Editing a minibinder for an MGMT family protein

The target is an MGMT family protein from Thermoprotei.

Target sequence: MARRSIGAEAIEEAVYILLMLIPLGRVTTYSSLARTLGISPRTVGRILSRNRNIVVIPCHRVVMRDGRIGGYTPGGVGIKKRLLELEGVRFRGDRVDPGCVIDIAEMLGVGRRSRAPNI

Starting binder: PSRTIRRLAKILRYFLKNGIDPTLYHRMRTAMIIVMLAEGDDPEEIDYLIFNEEDDDDYDDYYQ

Nothing here is measured: the structures and all effects on binding are computed predictions.

1. What does Lys10→Pro do in the binder's first helix? It is predicted to be strongly deleterious. Proline still touches target Val110, as lysine does, but binder Thr4 loses its hydrogen bond to the backbone of target Leu37, and binder Leu8 and Ile11 lose contact with target Leu37 and Leu18, respectively. Proline lacks the backbone NH that a helix needs, so it probably distorts this stretch.

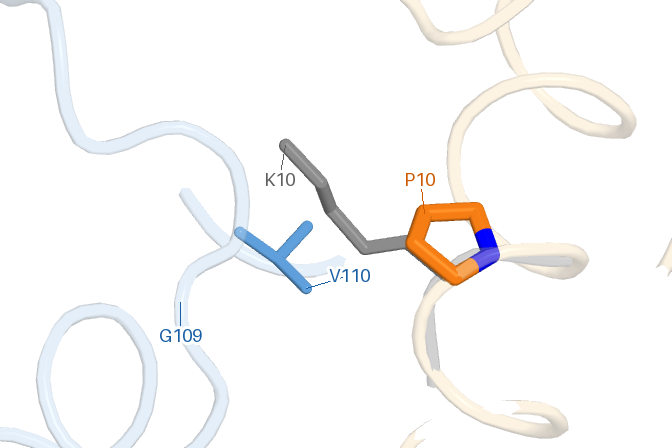
Lys10→Pro beside target Gly109 and Val110, with the old side chain gray, the new one orange and target residues blue. Dashes in these pictures mark polar contacts in a single prediction; only those that persist from model to model count as bonds in the text.

2. How does Met28→Phe fare in the second helix? Predicted affinity holds about level. The ring meets the same nonpolar patch as methionine: target Ala14, Ile17 and Leu18. Binder Ile11 gains target Val110, while binder Thr4 and Leu8 lose their contacts. The working design keeps Met28.

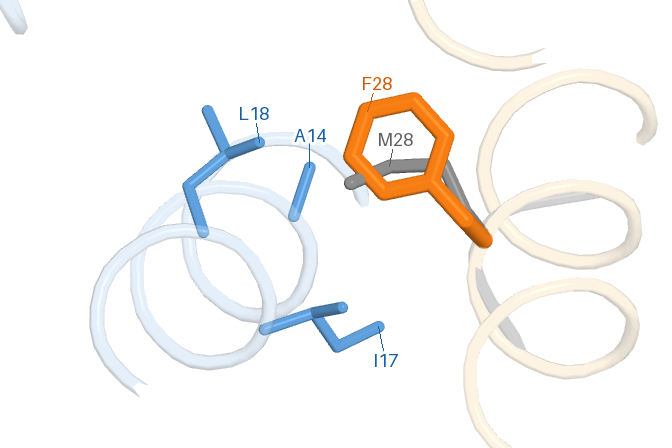
Met28→Phe with target Ala14, Ile17 and Leu18.

3. What about Thr4→Ile, near the start of the first helix? This mutant is predicted to be neutral. Isoleucine still rests against target Ile11 but gives up the hydrogen bond to the target's Leu37 backbone, and binder Tyr62 leaves target Ala116. That bond seems dispensable, or extra nonpolar surface makes up for it.

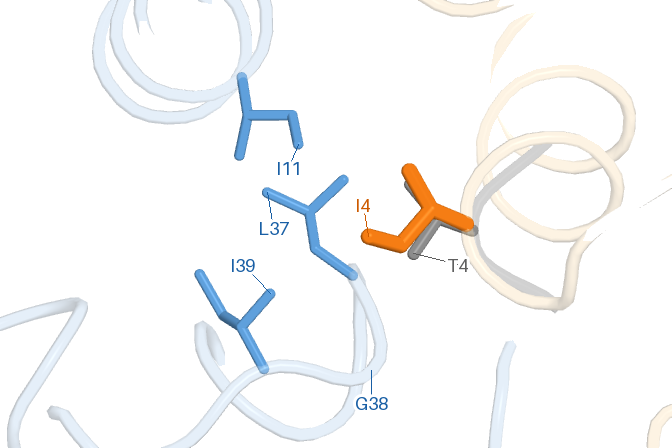
Thr4→Ile with target Ile11, Leu37, Gly38 and Ile39.

4. How does the second helix respond to Ala31→Met? The edit is predicted to weaken binding. Alanine sits against target Ala10, and methionine also reaches target Glu13. The likely trouble is that the helices lie close here, and the added nonpolar bulk ends up beside a charged group.

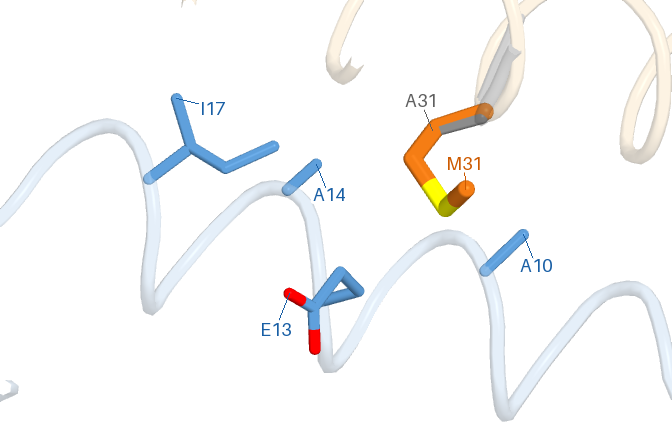
Ala31→Met with target Ala10, Glu13, Ala14 and Ile17.

5. And Ala31→Tyr at the same spot? Predicted affinity falls sharply. Tyrosine spreads across target Ala10, Glu13 and Ile17, while binder Tyr62 loses target Ala116. Both replacements touch more of the target than alanine and fare worse, the bulkier one more so, which suggests crowding. Ala31 stays.

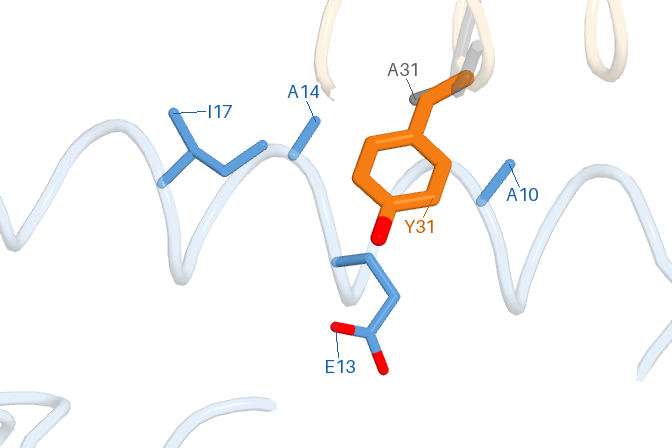
Ala31→Tyr with target Ala10, Glu13, Ala14 and Ile17.

6. What happens with Met28→Tyr? It is predicted to be very harmful. Where methionine nestles against target Ala14, Ile17 and Leu18, this mutant cannot be placed reliably, so there are no new contacts to read. Tyrosine differs from the tolerated phenylalanine only by a hydroxyl, which may be too bulky or too polar for the patch.

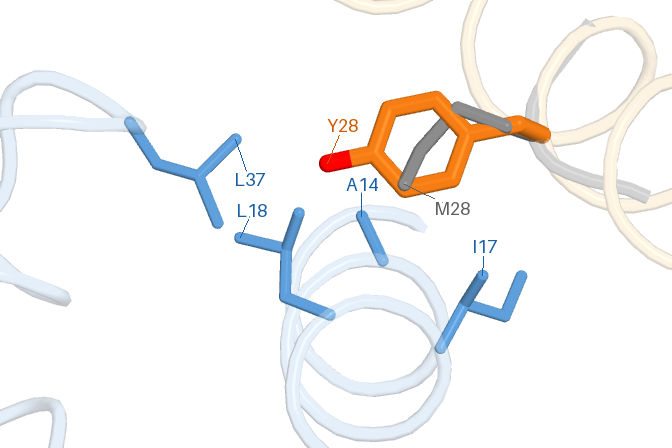
Met28→Tyr with target Ala14, Ile17, Leu18 and Leu37.

7. What comes of Leu8→Met in the first helix? This edit is predicted to strengthen binding. Leucine leans on target Leu37, whereas methionine only grazes Leu37 and Ala14. In the binder's tail, Tyr59 gains target Arg113 and Tyr62 loses target Ala116. These contacts don't readily explain the gain, though a flexible, unbranched side chain may let the helices settle more easily. Met8 enters the working design.

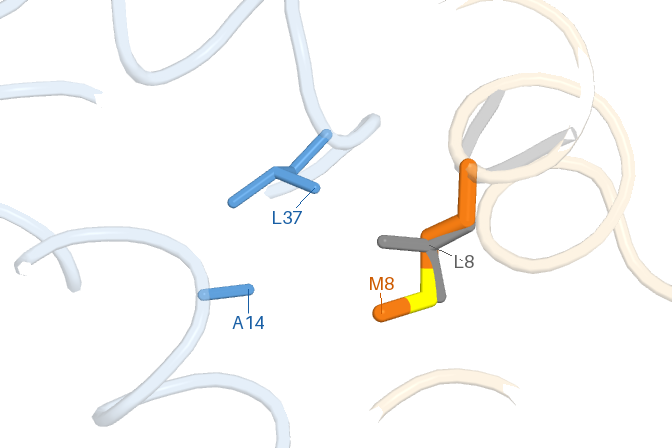
Leu8→Met with target Ala14 and Leu37.

8. How does Thr4→Ile behave with Met8 in place? Again it is predicted to be neutral. The contact with target Ile11 survives, the hydrogen bond to the target's Leu37 backbone goes, and binder Tyr59 slips off target Arg113. Either branched side chain appears to serve, and Thr4 remains.

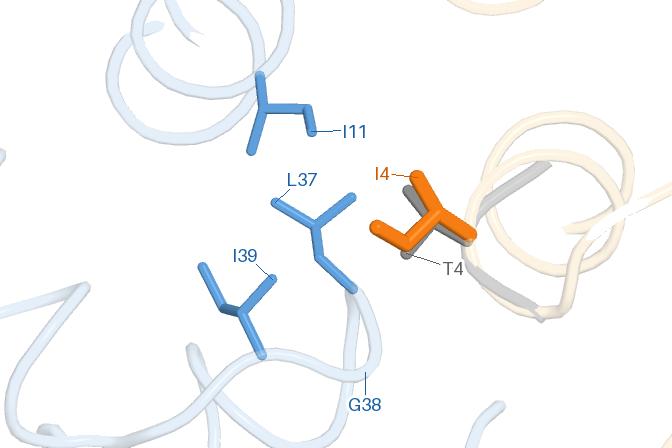
Thr4→Ile, in the Met8 binder, with target Ile11, Leu37, Gly38 and Ile39.

9. What does Tyr62→Phe do in the tail? Predicted affinity hardly moves. Tyrosine only brushes target Arg35, and phenylalanine finds no lasting partner; binder Tyr59 also loses target Arg113. The hydroxyl seems to contribute little, and the edit is dropped.

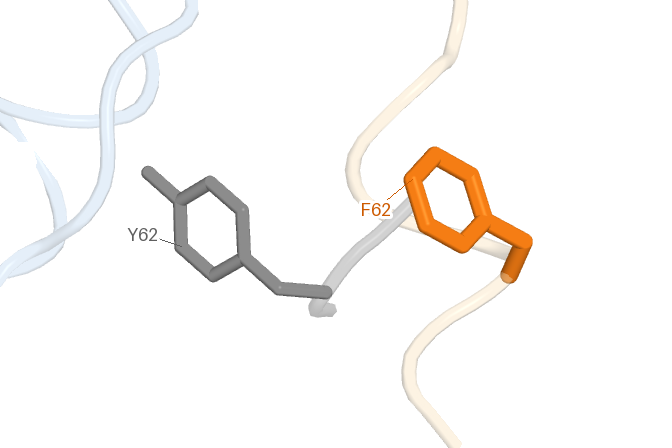
Tyr62→Phe, with the old binder laid onto the new pose and no target residue near enough to draw.

10. How does Met28→Ala fare? It is predicted to weaken binding greatly. Alanine keeps target Ile17 but no longer reaches Ala14 or Leu18, probably leaving a gap in the nonpolar center of the interface. Binder Tyr59 and Asp60 also part from target Arg113 and Arg35, respectively. Met28 stays.

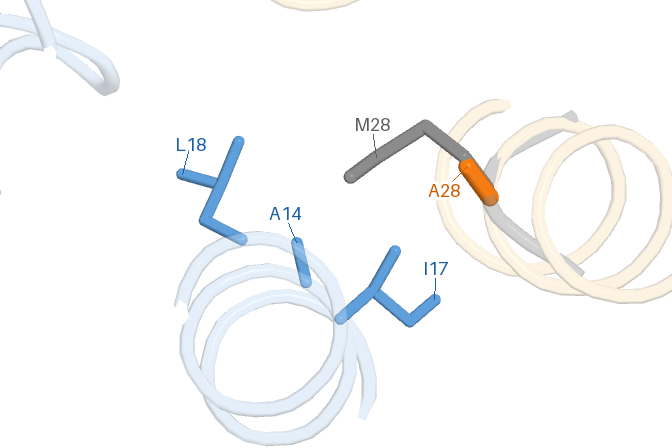
Met28→Ala with target Ala14, Ile17 and Leu18.

11. What is the effect of Asp58→Tyr in the tail? The swap is predicted to be harmless, with no gain either. Aspartate's hydrogen bond to the backbone of target Gly111 disappears, and tyrosine makes no consistent contact. Binder Tyr59 and Asp60 lose their arginine partners here too, so those tail contacts appear to count for little. The working design is unchanged.

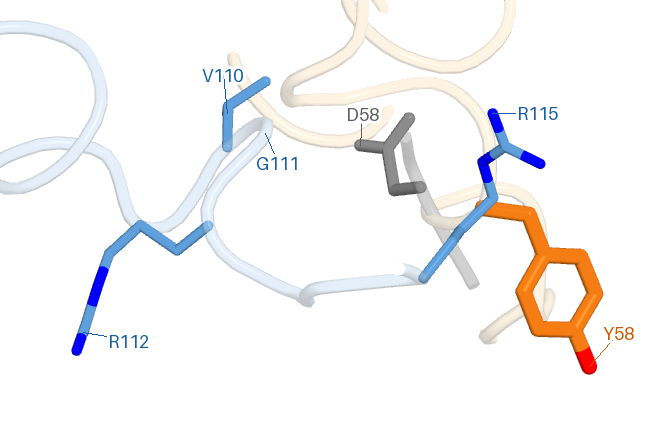
Asp58→Tyr with target Val110, Gly111, Arg112 and Arg115.

12. What about Arg7→Lys in the first helix? The result is predicted to be neutral. Lysine preserves the hydrogen bond to the backbone of target Arg35 and the contacts with target Thr36 and Gly38, adding Leu37 and Val110. Both side chains are long and positively charged, and apparently do the same job. Arg7 is retained.

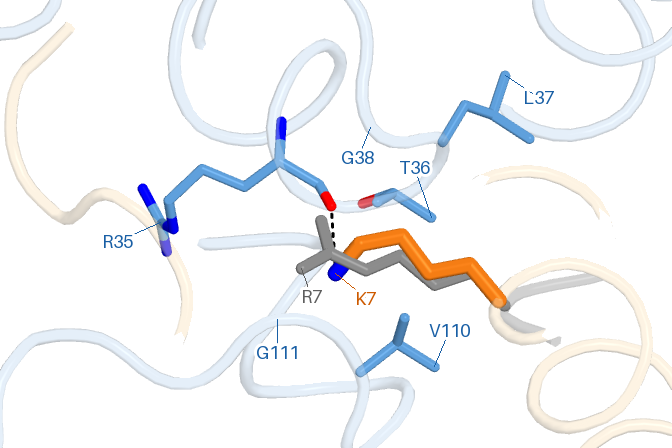
Arg7→Lys with target Arg35, Thr36, Leu37, Gly38, Val110 and Gly111.

13. Does Tyr63→Asn, near the binder's end, make a difference? Predicted affinity stays about where it is. Neither residue keeps in touch with the target, which would explain why trading a ring for a small amide matters so little. The edit is not kept.

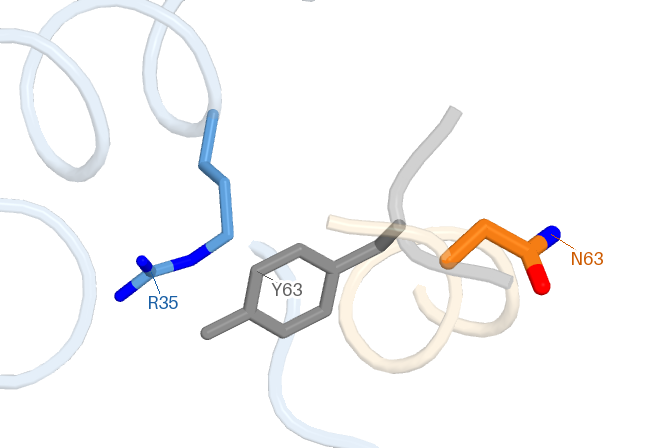
Tyr63→Asn with target Arg35.

14. And Asp58→Asn? This too is predicted to be neutral. Asparagine lacks aspartate's charge and loses the hydrogen bond to target Gly111, merely skimming target Arg112 and Ser114. As with tyrosine here, neither charge nor bond seems essential, despite the target's nearby arginines. Asp58 stays.

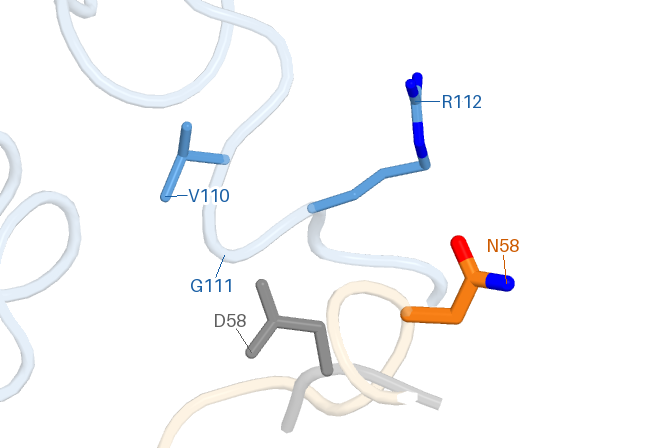
Asp58→Asn with target Val110, Gly111 and Arg112.

15. How does Met28→Phe fare alongside Met8? This time it is predicted to be beneficial. The ring again covers target Ala14, Ile17 and Leu18. Binder Ile11 gains target Leu108 and binder Phe15 gains target Leu18, while binder Arg7 and Arg27 lose target Gly38 and Ile17, respectively. The same edit makes no predicted difference with Leu8, so flexible Met8 may help accommodate the ring, though the contacts don't establish that. Phe28 joins the working design.

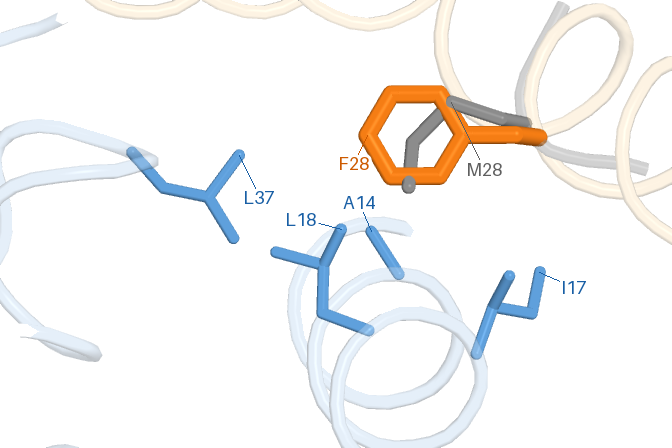
Met28→Phe, in the Met8 binder, with target Ala14, Ile17, Leu18 and Leu37.

16. What does Ile34→Glu do in the second helix? Predicted affinity rises. Glutamate keeps isoleucine's contact with target Ile6 but not with Ala10. Binder Arg27 now forms a salt bridge with target Glu13 and regains target Ile17, while binder Phe15 loses target Leu18. Glu34 makes no salt bridge to the target itself, so the benefit may be indirect, through a shift that favors Arg27. The edit is carried forward.

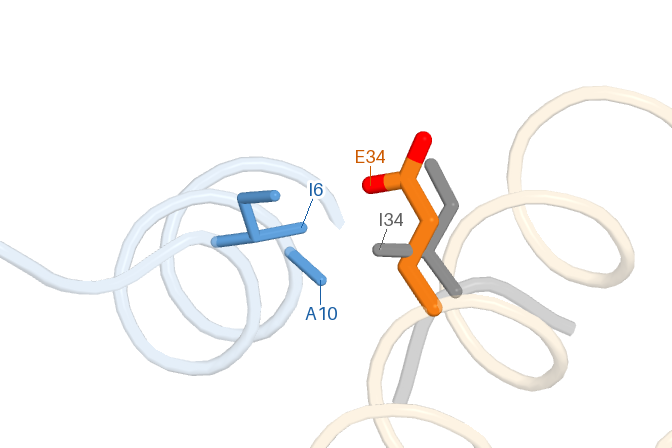
Ile34→Glu with target Ile6 and Ala10.

The best design carries Leu8→Met/Met28→Phe/Ile34→Glu. It is predicted to bind far better than the starting binder, and its interface is modelled with confidence.

Final binder: PSRTIRRMAKILRYFLKNGIDPTLYHRFRTAMIEVMLAEGDDPEEIDYLIFNEEDDDDYDDYYQ

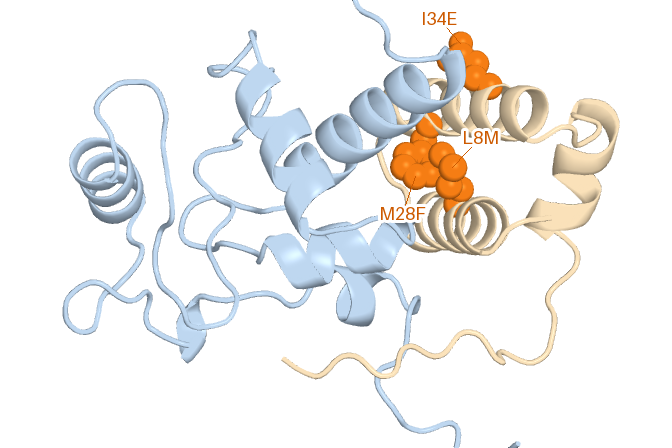
The final complex, with the target pale blue, the binder pale orange and side chains that differ from the start as orange spheres.

What does this target want? The predictions favor two helices presenting a largely nonpolar face. Binder position 28 needs a large hydrophobic side chain over target Ala14, Ile17 and Leu18, preferably phenylalanine paired with Met8. Binder Ile11, Tyr14, Phe15, Ile20 and Leu24 extend that face toward target Met20, Leu21, Thr36, Met107 and Leu108, though these binder positions go untested. Position 31 is best kept small against target Ala10.

Around this core, the predictions favor glutamate over isoleucine at binder position 34, with binder Arg27 pairing with target Glu13. Arginine or lysine at position 7 can hydrogen-bond to the target's Arg35 backbone, and position 4 accepts threonine or isoleucine. The binder's tail meets the target's arginine-rich loop, but edits at 58, 62 and 63 barely change predicted affinity. The choices to avoid are proline at position 10, alanine or tyrosine at 28, and bulky side chains at 31.